Mutants of a nanobody designed against 4a-hydroxytetrahydrobiopterin dehydratase

The target is 4a-hydroxytetrahydrobiopterin dehydratase from Aquificaceae.

Target sequence: MSAEGKPKVYTPEELKSILSELPEWKLQDGYLTREIRLKNFTQVMMLLNAIAYLAEAYWHHPDVCLGFKHMVIKLKTHELDAITERDCILAKEIERLISLYQSRQ

Starting nanobody, numbered sequentially along its chain: QVQLAESGGGLVQPGGSLRLSCSASGGYDSIIIMGWYRQAPGKQRELVASIIMFKRAVTNYADSVKGRFTISRDNVEKRVYLEMNNLKPEDTAVYYCNAFQIGAEYWGQGTQVTVSS

All structures and binding effects described here are computed predictions, and none has been measured.

1. The first mutant carries I32V in CDR1, where Ile32 rests against target Leu19 and Leu27. Predicted affinity is higher than for the starting design, and the mutant becomes the baseline. Val32 keeps both contacts and adds target Leu15. Valine is branched like isoleucine but one carbon smaller, so it may settle among these leucines with less crowding.

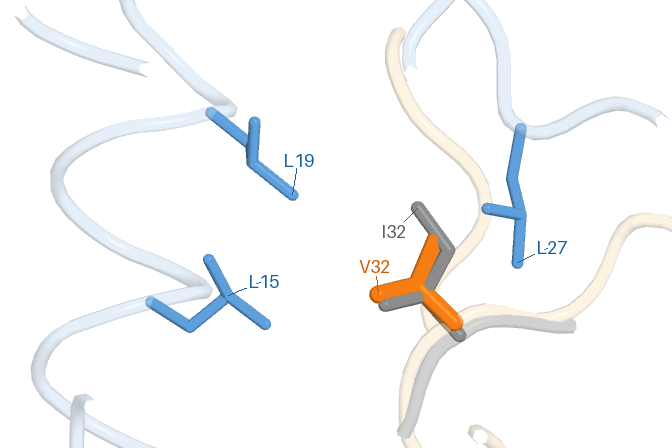
I32V beside target Leu15, Leu19 and Leu27, with the old side chain gray, the new one orange and target residues blue. Throughout, dashed lines are the polar contacts of just the one model drawn; the description keeps to bonds found in a majority of the models.

2. V32L+I102D+G103Y alters that same valine and two CDR3 residues: Ile102, which lies against target Leu19, Pro23, Trp25 and Lys26, and Gly103, which grazes Pro23. Computed binding goes down sharply, and the baseline stays. Asp102 has no stable contact, and binder Leu32 loses target Leu19, although Tyr103 reaches Leu19 and hydrogen-bonds to the Trp25 backbone. Binder Ile33 and Phe100 also lose target Leu15 and Leu19, respectively. A carboxylate probably suits this largely nonpolar patch poorly, but its effect is not isolated.

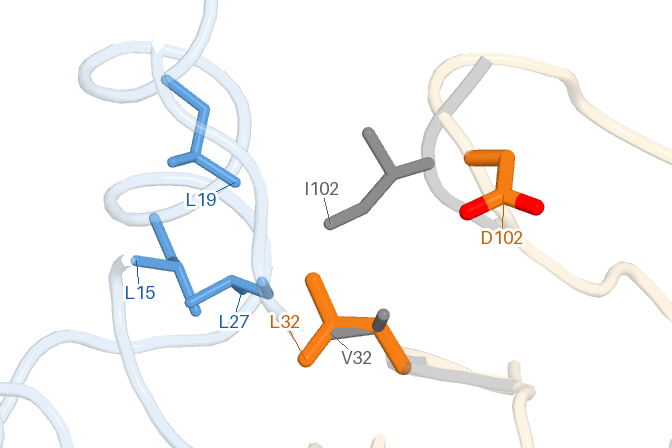
I102D and V32L near target Leu15, Leu19 and Leu27, with the old binder overlaid on the new pose.

3. In S30E+E105D, the CDR1 serine only brushes target Leu27, while the CDR3 glutamate forms a salt bridge with target Lys16. The predicted effect is positive, and both mutations are kept. Glu30 remains marginal, and Asp105 makes the same salt bridge with a shorter side chain. These contacts do not explain the gain.

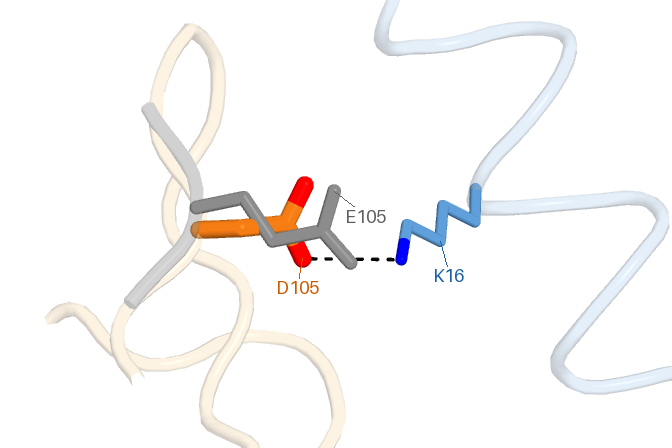
E105D with target Lys16.

4. K55R+R56I changes CDR2, where Lys55 contacts target Asp81 and forms a salt bridge with it, and Arg56 skims target Glu79 and Leu80. The mutant is far inferior by the score and is discarded. It cannot be placed reliably on the target, so its contacts are unknown. Removing a positive charge near two acidic residues may contribute, though the mutations are not separated here.

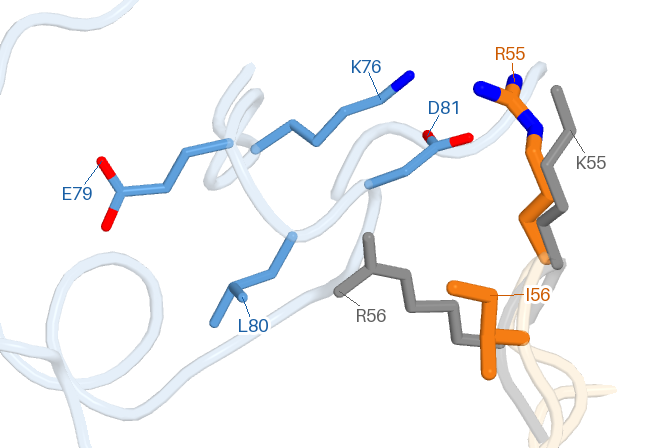
K55R+R56I superimposed on the baseline pose, near target Lys76, Glu79, Leu80 and Asp81.

5. E30Y+R56W+V58Y puts aromatic rings at three positions with only faint contacts: Glu30 with target Leu27, Arg56 with target Glu79 and Leu80, and Val58 with target Val9 through Pro12. Predicted affinity is much lower, leaving the baseline in place. Tyr30 meets target Gln28, and Tyr58 stays peripheral. Trp56 reaches target Ala82 while binder Phe54 loses it, which suggests that the added bulk displaces existing packing.

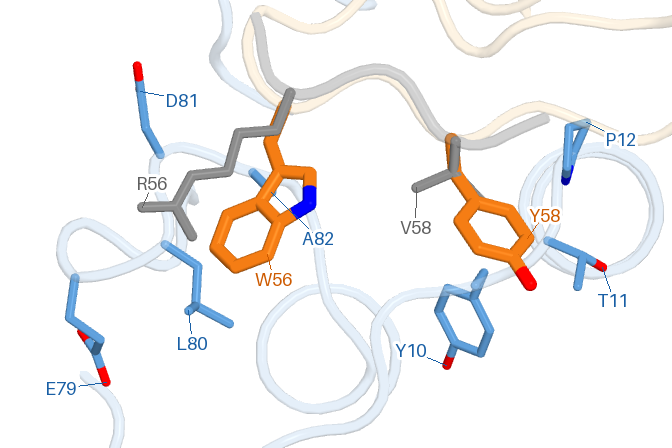
R56W and V58Y with target Tyr10 through Pro12 and Glu79 through Ala82.

6. V32I restores the original CDR1 residue in place of the valine that touches target Leu15, Leu19 and Leu27. Computed binding goes down, so valine is retained. Ile32 contacts only Leu19 and Leu27, and its binder neighbor Ile33 also loses Leu15. This agrees with mutant 1 and suggests that the extra carbon disturbs nearby packing.

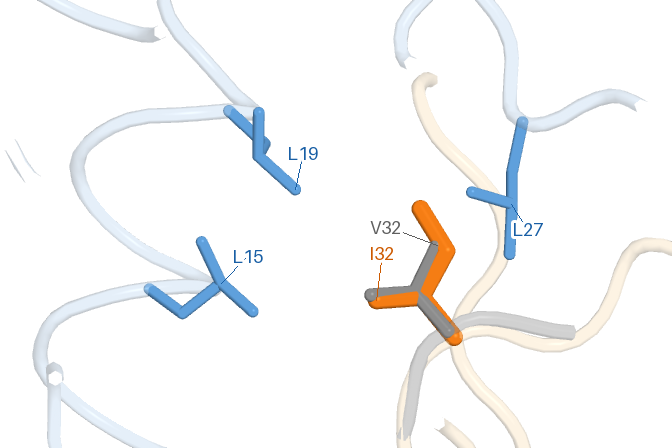
V32I with target Leu15, Leu19 and Leu27.

7. I33L replaces the adjacent CDR1 isoleucine, which sits against target Pro12, Leu15 and Lys16. The predicted effect is negative, and the baseline is unchanged. Leu33 holds only Pro12, and binder Phe54 loses target Leu27. The two side chains are equal in size, so the shifted branch point probably fits less well among the present neighbors.

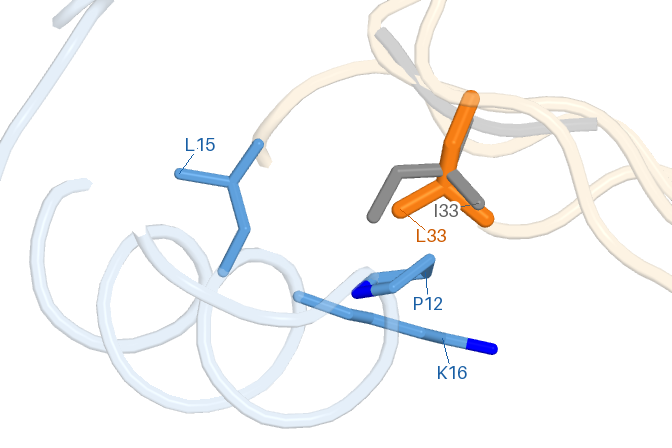
I33L with target Pro12, Leu15 and Lys16.

8. I31F enlarges a CDR1 residue that has only glancing contact with target Leu27. This mutant is inferior by the score and is not kept. Phe31 is just as marginal, so the ring adds no packing, but the contacts give no clear reason for the decline.

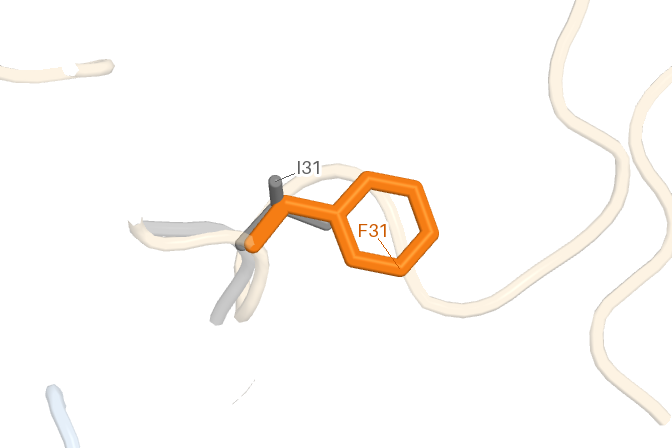
I31F, with no target residue close enough to be drawn.

9. S50M+I102V lengthens Ser50 of CDR2, which adjoins target Pro12, and shortens Ile102, which covers target Leu19, Pro23, Trp25 and Lys26. Predicted affinity is far lower, and neither mutation is carried forward. No dependable binding geometry emerges. Methionine may be too long for the space beside Pro12, and valine may cover its patch less fully; either could be responsible.

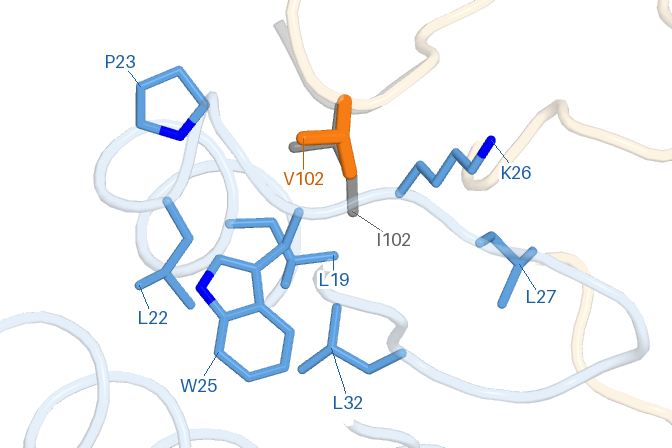
I102V superimposed on the baseline pose, with target residues including Leu19, Pro23, Trp25 and Lys26.

10. I33L+I52T+K55R spans CDR1 and CDR2. Ile33 touches target Pro12, Leu15 and Lys16, Ile52 touches Pro12 and Leu15, and Lys55 forms the salt bridge to target Asp81. Computed binding goes up, and all three mutations enter the baseline. Leu33 contacts Pro12 and Lys16, Thr52 keeps only Pro12, and Arg55 lies against Asp81 without a salt bridge. This sparser set of contacts does not account for the gain. Since I33L alone is unfavorable, its effect appears to depend on context, perhaps because the smaller Thr52 makes room for leucine.

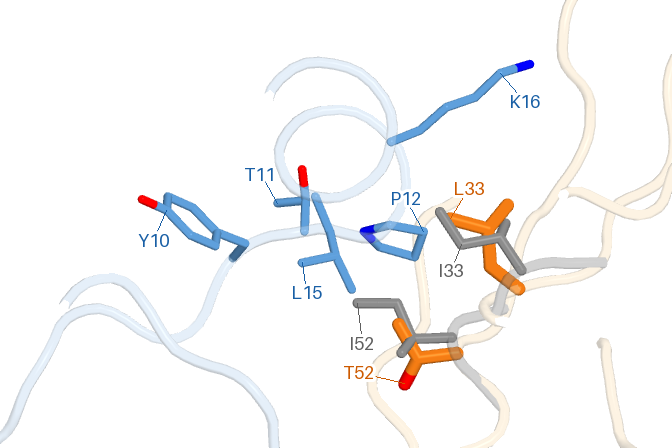
I33L and I52T with target Tyr10, Thr11, Pro12, Leu15 and Lys16.

11. E30G+V32I removes the Glu30 side chain, now grazing target Lys26 and Leu27, and enlarges Val32 against target Leu15, Leu19 and Leu27. The predicted effect is negative, and the baseline stands. Ile32 reaches all three leucines this time, but binder Phe100 loses Leu19. Isoleucine may again be unsettling a neighbor, and glycine may also loosen CDR1.

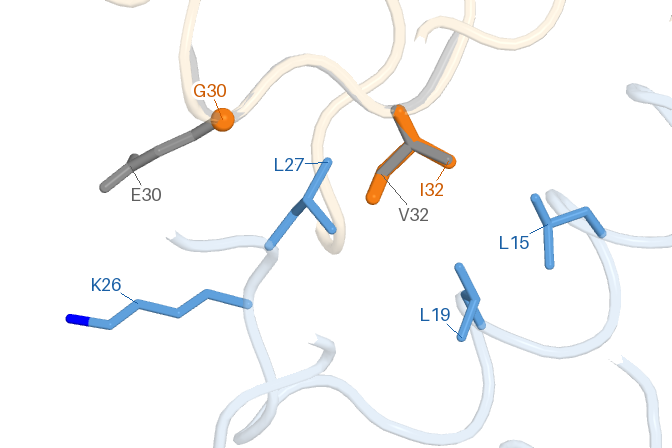
V32I and E30G with target Leu15, Leu19, Lys26 and Leu27.

12. E30Q+F54W neutralizes the same peripheral glutamate and enlarges Phe54 of CDR2, which nestles among target Leu15, Leu27, Ala82 and Ile83. Predicted affinity is lower, so the pair is dropped. Gln30 remains at the fringe, Trp54 keeps every partner except Leu27, and binder Phe100 loses target Leu19. The larger indole plausibly fits this hydrophobic site less well, although the lost charge could also matter.

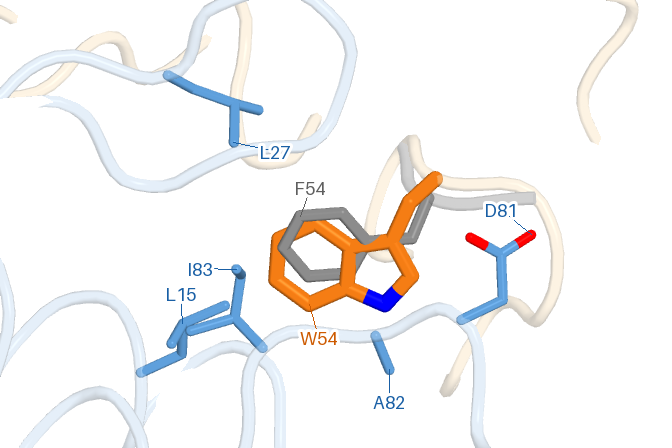
F54W with target Leu15, Leu27, Asp81, Ala82 and Ile83.

13. S50Y+F54L+F100Q changes three contact residues. Ser50 touches target Pro12 and hydrogen-bonds to Glu13, Phe54 fills the hydrophobic site just described, and Phe100 of CDR3 leans on target Lys16 and Leu19. By the score, the mutant is greatly inferior, and it is set aside. Its position on the target is uncertain. Losing two well-packed rings and adding bulk at binder position 50 are both plausible causes.

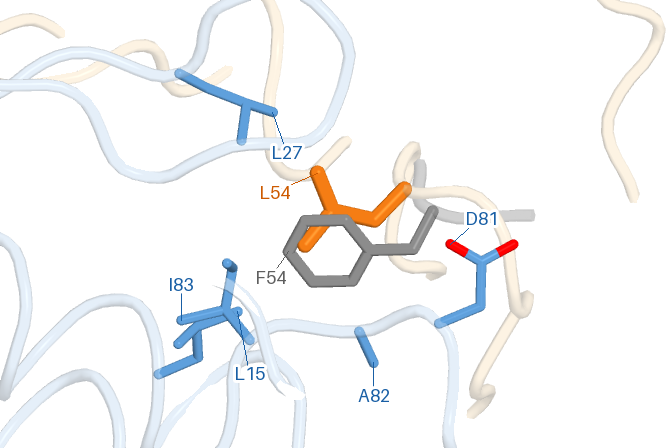
F54L superimposed on the baseline pose, with target Leu15, Leu27 and Asp81 through Ile83.

14. F100R+I102R places two arginines in CDR3, where Phe100 contacts target Lys16 and Leu19, and Ile102 contacts target Leu19, Pro23, Trp25 and Lys26. Computed binding goes down steeply, and the baseline is retained. No credible complex is predicted. The arginines would bring positive charge to a hydrophobic surface flanked by lysines, probably trading nonpolar packing for repulsion.

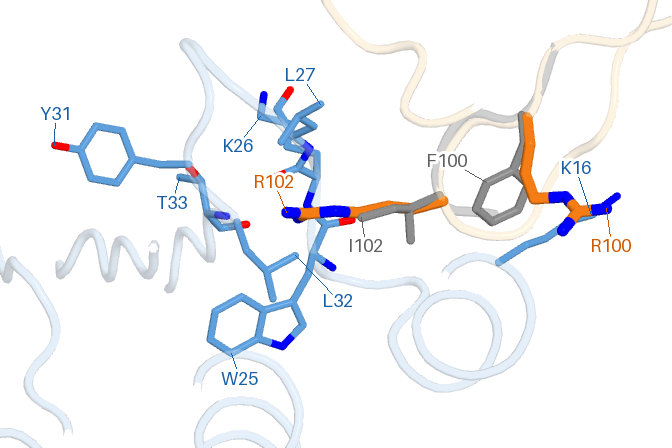
F100R+I102R superimposed on the baseline pose, with target residues including Lys16, Trp25, Lys26 and Leu27.

15. S50F+D105V substitutes nonpolar residues for Ser50, which meets target Pro12 and hydrogen-bonds to Glu13, and for Asp105, the salt-bridge partner of target Lys16. The predicted effect is strongly negative, and neither mutation is kept. The binding mode is unresolved. Neither new side chain can make its predecessor's polar interaction, and the ring may also crowd Pro12.

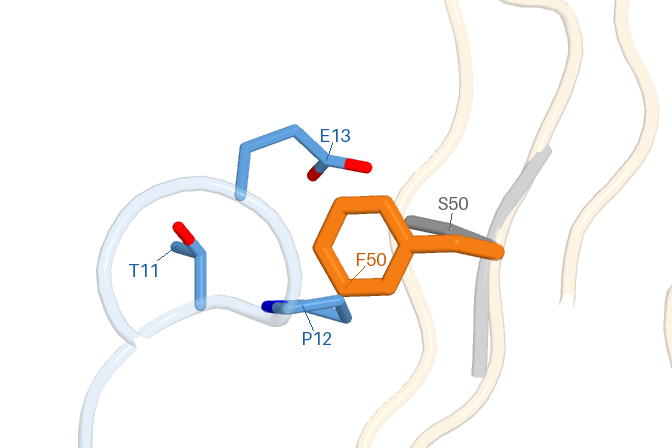
S50F superimposed on the baseline pose, with target Thr11, Pro12 and Glu13.

16. R56Y+T59W introduces aromatic residues in CDR2, where Arg56 lightly touches target Leu80 and Thr59 grazes target Pro12. The mutant is superior by the score and becomes the baseline. Tyr56 rests against target Val9 and Leu80, whereas Trp59 still only grazes Pro12. The added nonpolar packing is a plausible source of the gain, but neither mutation is tested alone.

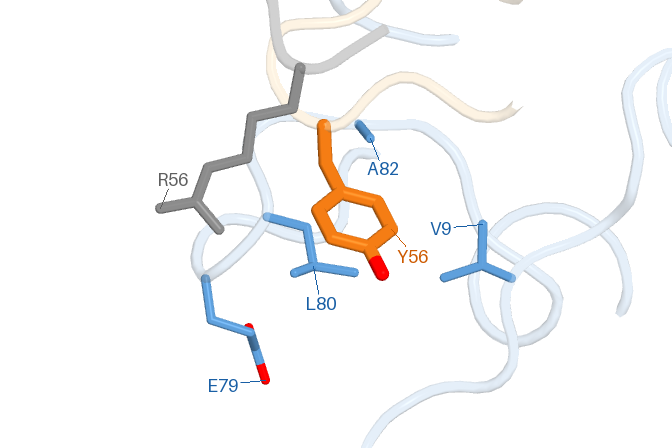
R56Y with target Val9, Glu79, Leu80 and Ala82.

17. S50Y+Y56T replaces the serine that engages target Pro12 and Glu13, together with the tyrosine that spans target Val9 and Leu80. Predicted affinity is much lower, and the baseline holds. The new contacts cannot be assigned with confidence. Threonine is probably too short to bridge Val9 and Leu80, and tyrosine may not fit where the serine sits.

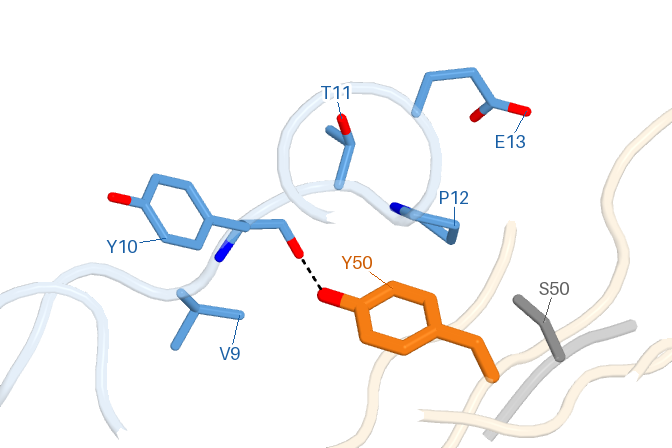
S50Y with target Val9 through Glu13.

18. S50D+R55Y changes Ser50, still beside target Pro12 and hydrogen-bonded to Glu13, and Arg55, which lies against target Asp81. Computed binding goes down by a wide margin, and the mutant is discarded. It has no well-defined placement on the target. Aspartate would likely repel Glu13, while tyrosine removes a positive charge beside Asp81, so both mutations may worsen the charge match.

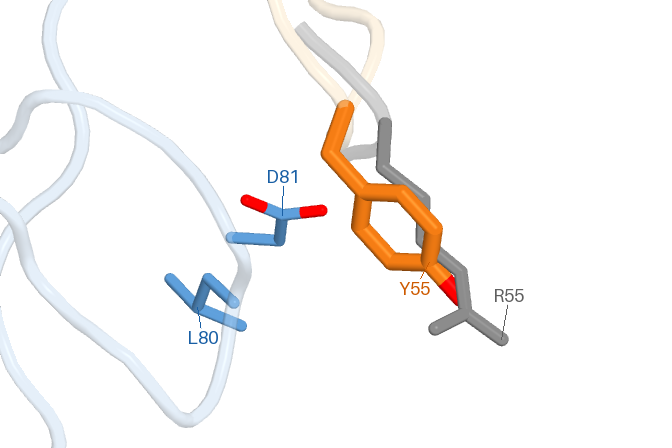
R55Y superimposed on the baseline pose, with target Leu80 and Asp81.

The best design overall is mutant 16, which carries S30E+I32V+I33L+I52T+K55R+R56Y+T59W+E105D relative to the start. Its predicted affinity is far higher than that of the starting nanobody, and its interface is modelled with confidence.

Final sequence: QVQLAESGGGLVQPGGSLRLSCSASGGYDEIVLMGWYRQAPGKQRELVASITMFRYAVWNYADSVKGRFTISRDNVEKRVYLEMNNLKPEDTAVYYCNAFQIGADYWGQGTQVTVSS

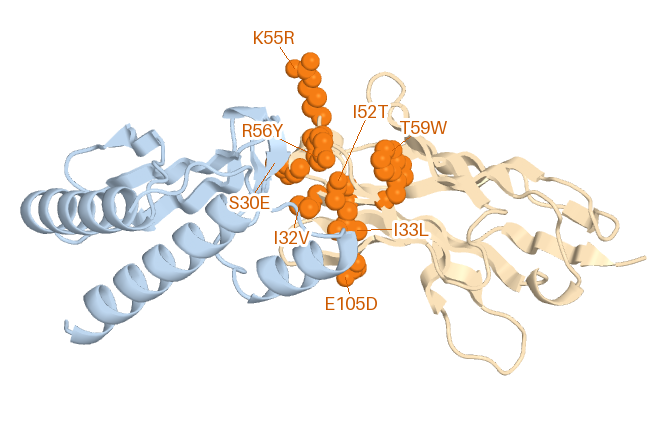
The whole final complex, with the target pale blue, the binder pale orange and side chains that differ from the start as orange spheres.

The predictions favor a binder that covers target Leu15, Leu19 and Leu27 with closely fitted hydrophobic side chains. Valine is preferred to isoleucine at binder position 32, the only gain traced to a single mutation. Binder Phe54 links this patch to target Ala82 and Ile83, while Phe100 and Ile102 flank target Leu19. Binder Leu33 and Thr52 meet target Pro12, with leucine favored only in combination with Thr52 and Arg55. At the rim, binder Tyr56, introduced with Trp59, extends the packing to target Val9 and Leu80.

Around this core, the predictions favor polar residues matched to the target's charges: a small hydrogen-bond donor, Ser50, which joins framework Asn60 at target Glu13; an acidic residue at 105 for target Lys16; and a basic residue at 55 beside target Asp81. They disfavor bulk or negative charge at binder position 50, charged residues at 100 and 102, and replacement of Phe54, although all of this evidence comes from combined mutations. Aromatic residues at the rim are no general route to higher predicted affinity, as the mutants bearing them at binder positions 30, 31 and 58 show.